The target is a bacterial nucleotidyltransferase domain-containing protein.

Target sequence: MEREEVIREACGVIRRHLPATEFKVFLFGSWAKHTAEPASDIDLAVLGPKALDDMLLLRLQEEIAAIPTLRRIDVVDLHRTDERFRQEVLSHGQPL

Starting nanobody (both chains are numbered sequentially, without an antibody numbering scheme): EVQLVESGGGLVQAGGSLRLSCVASGITDSLRGMAWYRQPPGNERDWVATIYKAYISYADSVKGRFTVSRDNAKNTLYLQMNSLEPEDTATYYCWDIRRVIWGQGTLVTVSS

Modelled complex:
């Protein structure tokens, strides 16, 4: 499964639970392009009106982990991060 | 079940150094996105540092004195604290930014 296809599948999981009218989704990690991080990793962030319910976040993470790929996929709720990290993702992440 | 356990706190004189540890258990892909926070006595919890893969950031008050690092083989996050000041006195907590669980904290007291 190609990287872009995995991103599309993961975003589909997110959108089944989190409507685009209320939630933004970002692909991030571009600031790490000069690191030794594997090119196969996929980092996704979500931002809604408030922090996600704990069980919903866990369910999203479980459903994304079930995508048939060896790639690591992380989903981060930007309401659970410090403001500096949040601003980095908002400024440099790719909206999906 | 996921647990975060901080250790390494104690009493140290101003100018001294301490290294805090945060051991993660029950996590299969731990430590990719972690942060350190601290709560000074009688105050709210303040952000100290974030490490997400290769991204690292520090609060202005600790930049140049504190260093965050991790050892994935041991599922351990570290905070090296140098040139400690009395204002660094706090209970220090690690935080997994992908989860909702805090550890119990480790107390650091910096005497003048």
């Amino acid at each position: 499964m190609e990287r872009e296809e995995v991103i599309r599948e993961a975003c589909g999981v997110i959108r089944r639970h989190l409507p685009a009218t209320e939630f933004k989704v970002f692909l991030f990690g571009s600031w790490a392009k000069h690191t030794a991080e594997p090119a196969s990793d996929i980092d996704l962030a979500v931002l809604g009106p408030k922090a996600l319910d704990d069980m919903l976040l866990l369910r999203l993470q479980e459903e994304i982990a079930a995508i048939p790929t060896l790639r690591r996929i992380d989903v981060v709720d930007l309401h659970r991060t410090d403001e500096r990290f949040r601003q980095e993702v908002l400024s440099h992440g790719q909206p999906l | 079940e996921v647990q975060l356990v901080e250790s390494g706190g104690g009493l140290v004189q101003a100018g001294g150094s301490l290294r805090l540890s945060c051991v993660a258990s029950g996590i299969t892909d731990s430590l990719r996105g972690m942060a350190w926070y601290r709560q000074p006595p009688g105050n709210e919890r303040d952000w100290v540092a974030t490490i997400y893969k290769a991204y690292i950031s520090y609060a202005d008050s600790v930049k140049g004195r504190f260093t965050v690092s991790r050892d994935n083989a041991k599922n351990t996050l570290y905070l090296q604290m140098n040139s400690l000041e009395p204002e660094d006195t706090a209970t220090y907590y690690c935080w997994d930014i992908r989860r909702v669980i805090w550890g119990q904290g480790t107390l650091v007291t910096v005497s003048s």

All structures and outcomes here are computed predictions, and none has been checked at the bench.

## Mutant 1: S57D

Problem: What happens when S57D puts a negative charge in the binder's CDR2 loop?

Solution: Predicted binding stays about level. The serine only grazes the target's R84, while aspartate rests against it and forms a salt bridge. The binder's D60 already pairs with that arginine, so a second acid may add little. The starting design remains the parent sequence.

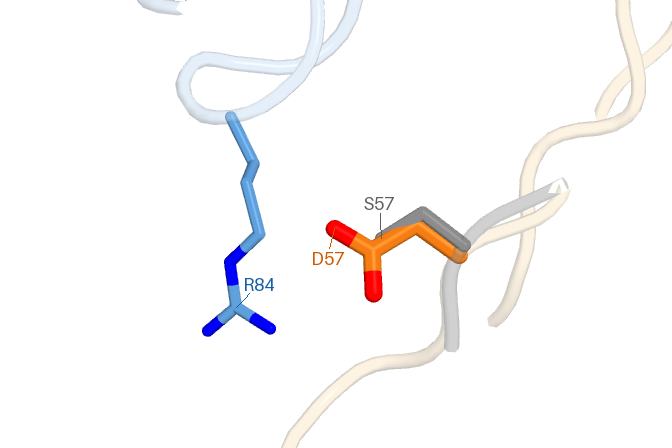
S57D beside the target's R84, with the old side chain gray, the new one orange and target residues blue. Dashes in these pictures mark polar contacts in a single prediction; a bond that most other predictions lack is treated as absent in the text.

## Mutant 2: T50D

Problem: How does CDR2 respond to T50D, which trades a hydroxyl for a carboxylate?

Solution: The modelled interaction gets much weaker, and the change is dropped. Threonine hydrogen-bonds to the target's D82, whereas the mutant cannot be placed reliably on the target. Aspartate probably disrupts that bond and would bring two negative charges together.

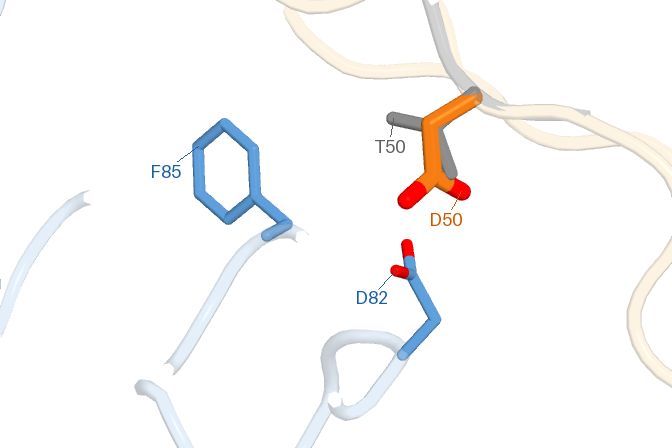
T50D overlaid on the parent's pose, with the target's D82 and F85.

## Mutant 3: T50N

Problem: What about T50N, which is polar but uncharged?

Solution: It too is predicted to diminish binding sharply, leaving no dependable model of the complex. Charge repulsion therefore cannot be the whole story at this position. The hydrogen bond to the target's D82 seems to need threonine's compact shape and precisely placed hydroxyl, so T50 stays.

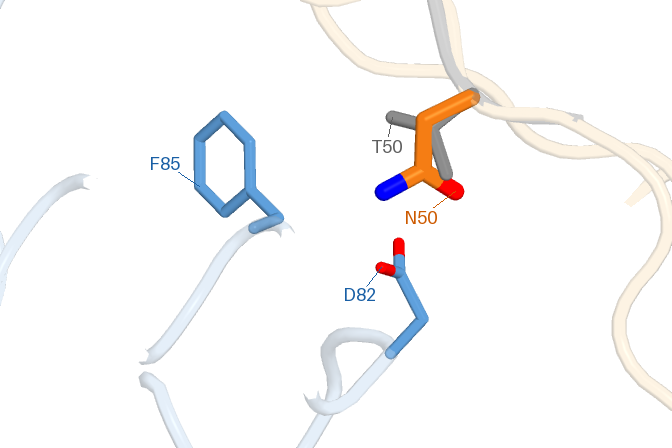
T50N superimposed on the parent's pose, near the target's D82 and F85.

## Mutant 4: Y52V

Problem: What follows from Y52V, which replaces a CDR2 ring with a small branched side chain?

Solution: Computed binding goes down steeply. The tyrosine lies against the target's F28, D43 and F85 and hydrogen-bonds to D43 and D74. With valine, the binder finds no convincing position, presumably because it offers neither a flat ring nor a polar group. The change is discarded.

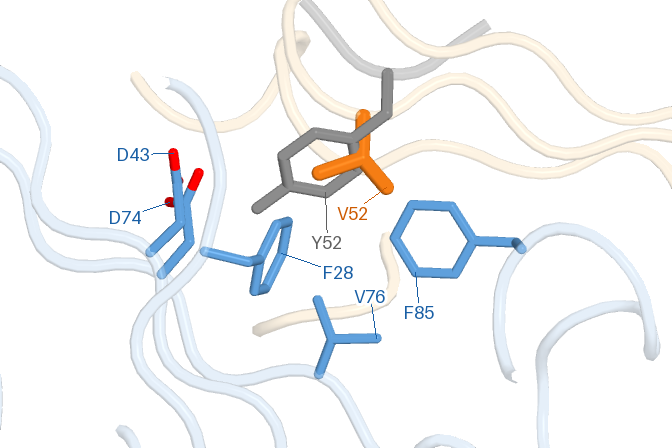
Y52V among the target's F28, D43, D74, V76 and F85.

## Mutant 5: Y55R

Problem: How does Y55R fare, with a flexible cation replacing another CDR2 tyrosine?

Solution: It comes out far behind in the prediction and is set aside. Y55 nestles against the target's W31, F85 and E88. Arginine could in principle pair with the glutamate, but no trustworthy pose emerges. This largely aromatic patch appears to prefer a ring.

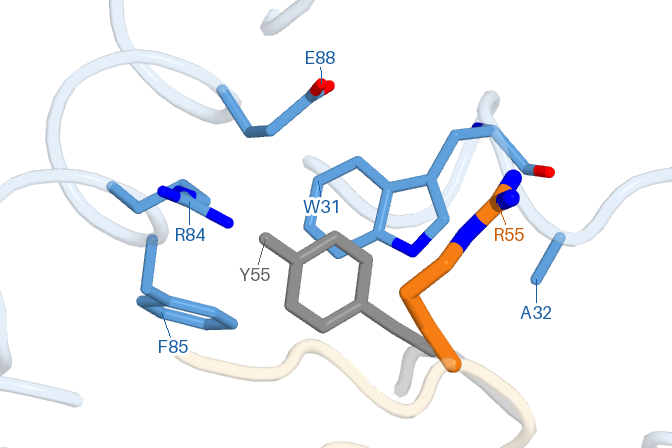
Y55R laid over the parent's pose, with the target's W31, F85 and E88.

## Mutant 6: Y55V

Problem: What does the small, hydrophobic side chain of Y55V do at the same spot?

Solution: It is expected to reduce affinity greatly, and the binder's placement becomes uncertain. Valine is probably too short to span the target's W31, F85 and E88 as tyrosine does. Hydrophobic character alone seems insufficient, and the parent sequence keeps Y55.

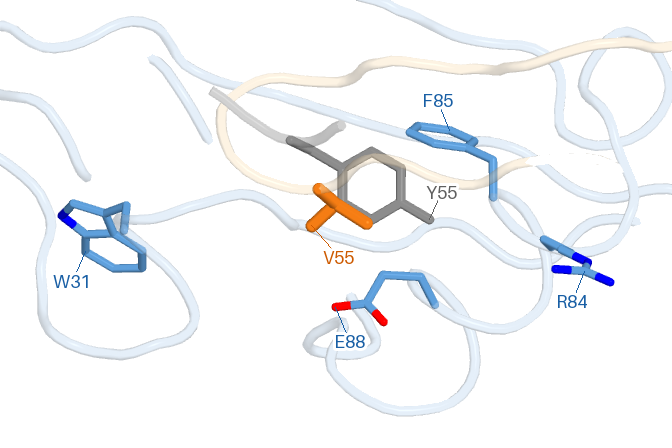
Y55V facing the target's W31, R84, F85 and E88.

## Mutant 7: G33L

Problem: What is the effect of G33L, which adds a side chain to a CDR1 position that has none?

Solution: The change is predicted to boost binding. Glycine makes no lasting contact, but leucine reaches the target's F85. The binder's Y52 also picks up contacts with the target's G29, W31 and A32. Leucine plausibly fills a hydrophobic gap and helps seat CDR2. G33L joins the parent sequence.

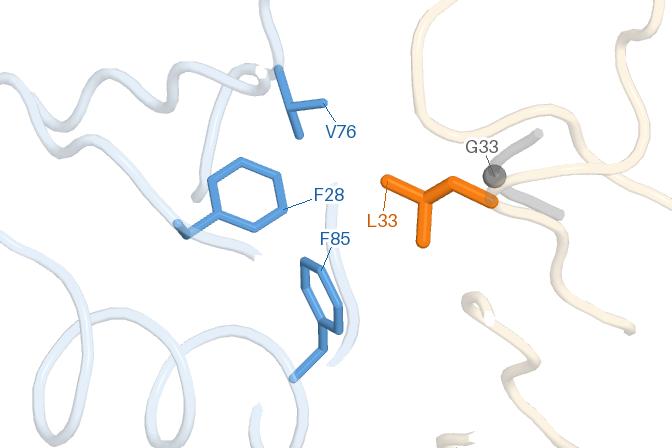
G33L with the target's F28, V76 and F85.

## Mutant 8: T28A

Problem: What happens when T28A trims a CDR1 threonine to alanine?

Solution: Computed binding hardly moves. Threonine merely brushes the target's R72, and alanine has no consistent partner. So light a touch apparently contributes little, and the parent sequence is left as it is.

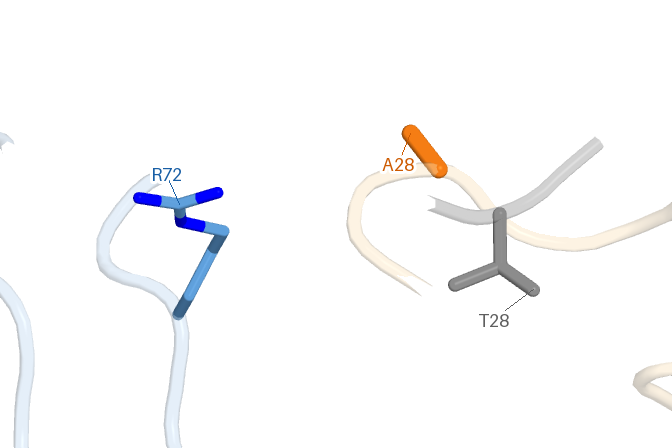
T28A near the target's R72.

## Mutant 9: K53Y

Problem: How does K53Y, exchanging a CDR2 charge for an aromatic ring, affect the complex?

Solution: The modelled interaction weakens drastically. Lysine runs along the target's A32, T35 and E37 and forms a salt bridge with D43, while the mutant has no well-defined pose. A slender cation likely suits this acidic pocket better than a bulky neutral ring. K53 is retained.

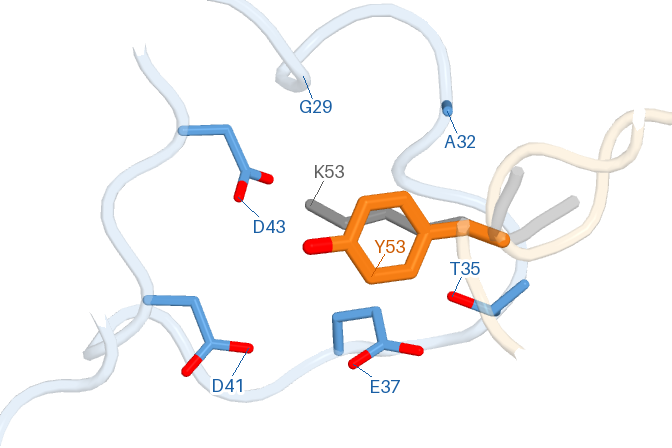
K53Y placed on the parent's pose, with the target's A32, T35, E37 and D43.

## Mutant 10: D29N

Problem: What does D29N do by neutralizing an acid in CDR1?

Solution: The mutant comes out roughly even in the prediction and is not adopted. Aspartate forms a salt bridge with the target's R72, and asparagine keeps no regular contact. The bridge seems dispensable, perhaps because water competes effectively for such charged groups.

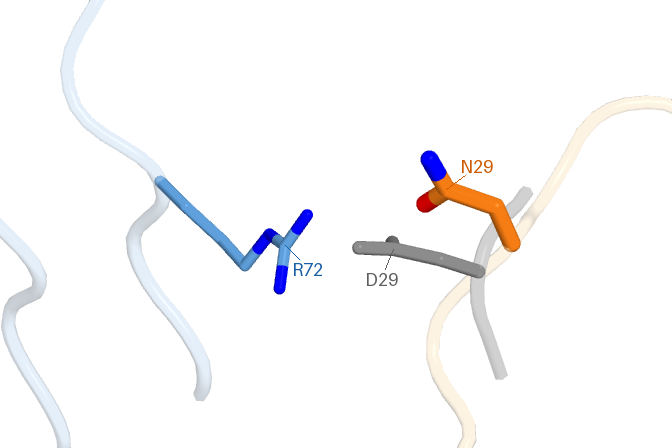
D29N next to the target's R72.

## Mutant 11: S57Y

Problem: What comes of S57Y, which puts a large ring in place of a small CDR2 serine?

Solution: Computed binding drops substantially, so the serine stays. Where serine just skims the target's R84, tyrosine presses against W31, R84 and E88. However, the binder's W47 loses its contact with the target's R84, its A54 with H34, and its Y55 with F85. Since the smaller aspartate is tolerated here, the ring probably crowds out useful neighbors.

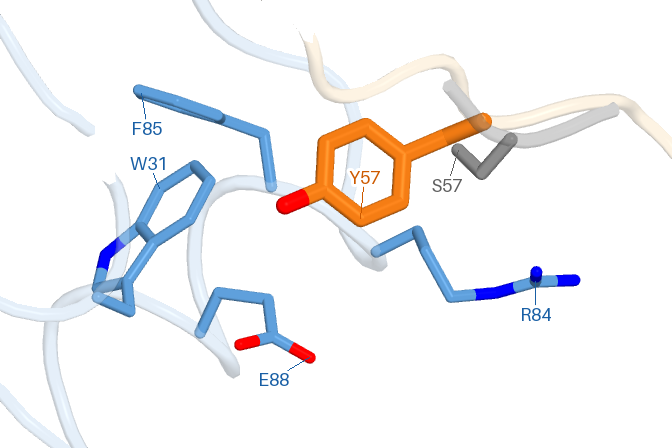
S57Y with the target's W31, R84, F85 and E88.

## Mutant 12: K53F

Problem: How does K53F behave, offering a ring without tyrosine's hydroxyl?

Solution: A large loss of affinity is expected, and the change is rejected. Again no reliable binding arrangement is found. Both aromatic replacements give up lysine's salt bridge to the target's D43 and add bulk near A32, T35 and E37, so either charge or shape could be responsible.

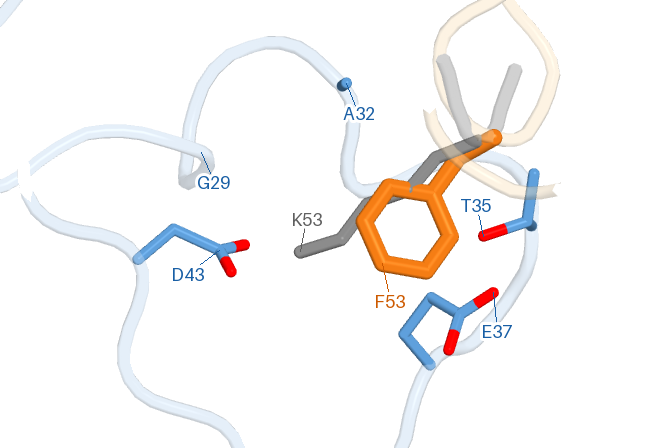
K53F overlaid on the parent's pose, among the target's A32, T35, E37 and D43.

## Mutant 13: Y52L

Problem: What results from Y52L, a larger aliphatic replacement than valine?

Solution: This mutant falls far behind in the prediction, with no settled pose, and is not kept. In the parent sequence, Y52 touches the target's F28, G29, W31, A32, D43 and F85, and hydrogen-bonds to D43. Leucine, like valine, is neither flat nor polar, which may explain the mismatch with this mixed surface.

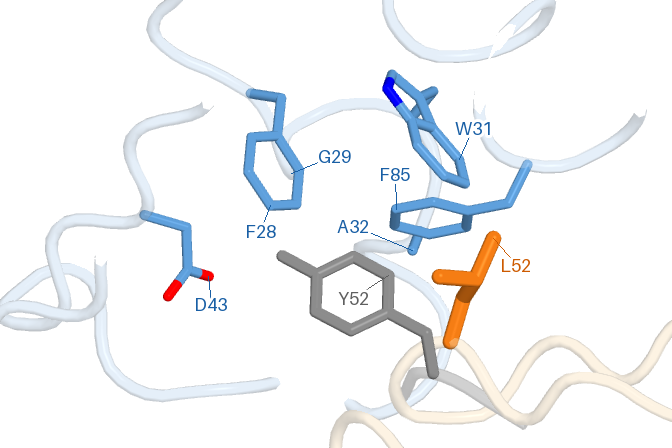
Y52L superimposed on the parent's pose, with the target's F28, W31, D43 and F85.

## Mutant 14: A54N

Problem: What happens when A54N makes a small CDR2 residue larger and more polar?

Solution: The change is predicted to diminish binding severely. Alanine sits against the target's H34 and T35, and the asparagine mutant yields no credible complex. Space may be tight against this target loop, though a single substitution cannot separate size from polarity. A54 remains.

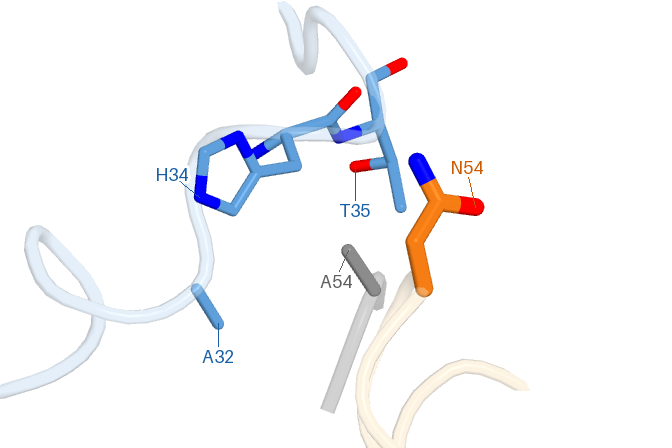
A54N laid over the parent's pose, beside the target's A32, H34 and T35.

## Mutant 15: Y55R

Problem: How does Y55R perform now that the parent sequence carries G33L?

Solution: The modelled interaction gets weaker, though by less than before. This time arginine has a defined position, touching the target's W31 and forming a salt bridge with E88, but it lacks tyrosine's contact with F85. The ion pair apparently does not repay the lost aromatic packing, and Y55 is kept.

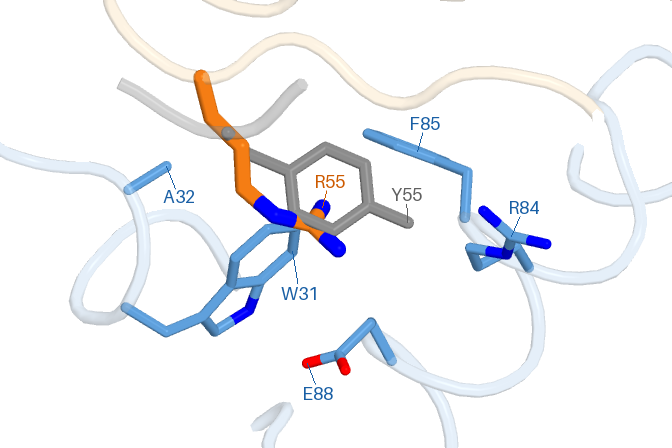
Y55R with the target's W31, F85 and E88.

## Mutant 16: R98I

Problem: What does R98I do by swapping a CDR3 charge for a branched hydrophobe?

Solution: It is expected to enhance affinity and is carried into the parent sequence. Arginine's salt bridge with the target's D74 disappears, but isoleucine still touches D74, keeps the backbone hydrogen bond to Q61 and adds contact with V76. A snug nonpolar fit on this strand may be worth more than the charge.

Elsewhere, the binder's S30 gains a backbone hydrogen bond to the target's R72, and its R32 comes to rest against that residue. Less favorably, the binder's R99 nears the similarly charged R72, and its V100 leaves the target's D54.

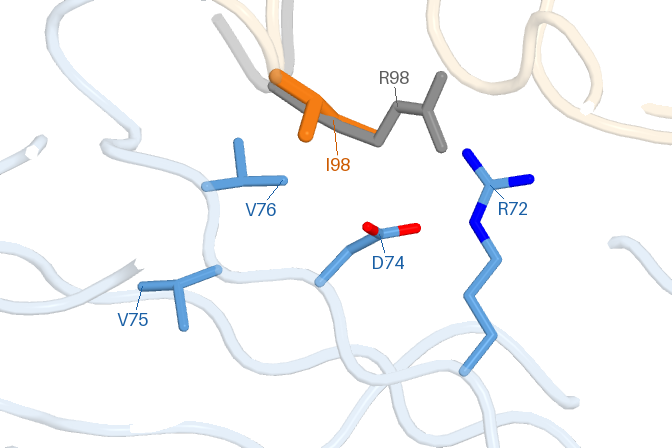
R98I alongside the target's R72, D74, V75 and V76.

## Mutant 17: Y52H

Problem: What is the effect of Y52H, which installs a smaller, nitrogen-containing ring?

Solution: Computed binding goes up, and Y52H enters the parent sequence. Histidine keeps contact with the target's F28 and D43 while giving up G29, A32, F85 and the hydrogen bond to D43. In exchange it lies against W31 and hydrogen-bonds to it, including through the backbone. Together with the valine and leucine results, this suggests that the site wants a flat ring capable of hydrogen bonding.

The binder's R32 also shifts, abandoning its salt bridge with the target's D41 and settling against D74, and its S30 loses the backbone bond to R72.

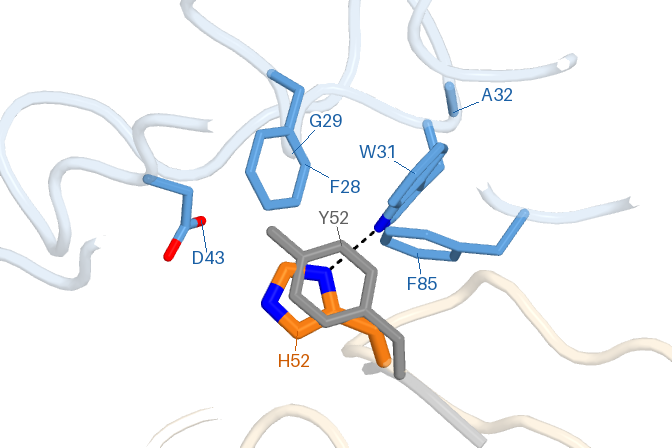
Y52H among the target's F28, W31, D43 and F85.

## Mutant 18: S30P

Problem: How does S30P, which stiffens the CDR1 backbone, affect the design?

Solution: Predicted affinity is essentially unchanged. Serine makes only glancing contact with the target's R72, and proline lies more closely against it. As with the changes at binder positions 28 and 29, contact with this arginine seems to matter little. The change is not taken up.

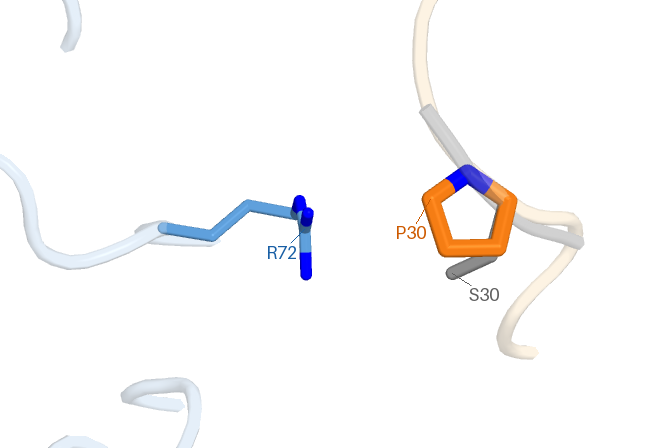
S30P beside the target's R72.

## What the target wants from a binder

The best design combines G33L, Y52H and R98I. It comes out far ahead of the starting nanobody in the prediction, with a confidently modelled interface.

Final sequence: EVQLVESGGGLVQAGGSLRLSCVASGITDSLRLMAWYRQPPGNERDWVATIHKAYISYADSVKGRFTVSRDNAKNTLYLQMNSLEPEDTATYYCWDIIRVIWGQGTLVTVSS

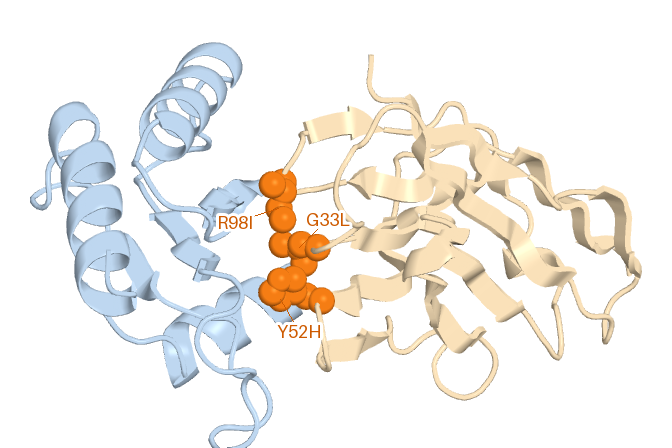
The whole final complex, with the target pale blue, the binder pale orange and the side chains that differ from the start as orange spheres.

The predictions favor a closely fitted CDR2. Binder position 50 prefers threonine's hydroxyl facing the target's D82, and position 52 a polar ring, best of those tried histidine, against F28, W31 and D43. Position 53 favors lysine paired with D43, position 54 a small alanine, and position 55 tyrosine across W31, F85 and E88.

Beyond CDR2, the predictions favor aliphatic side chains: leucine at binder position 33 against the target's V76 and F85, and isoleucine at 98 along the D74 strand. The binder's R32 pairs with the target's D74, its W47, Y58 and D60 hold the D82–R84 region, and its W95, I97 and V100 gather around R80, although none of these positions is varied.

The predictions argue against aspartate or asparagine at binder position 50, aliphatic residues at 52, aromatic rings at 53, asparagine at 54, arginine or valine at 55, and a bulky ring at 57. Positions 28 to 30 tolerate the changes tried, and salt bridges at 29 or 57 make little computed difference. An added contact appears to help only when it fits the local surface and leaves the important neighboring interactions in place.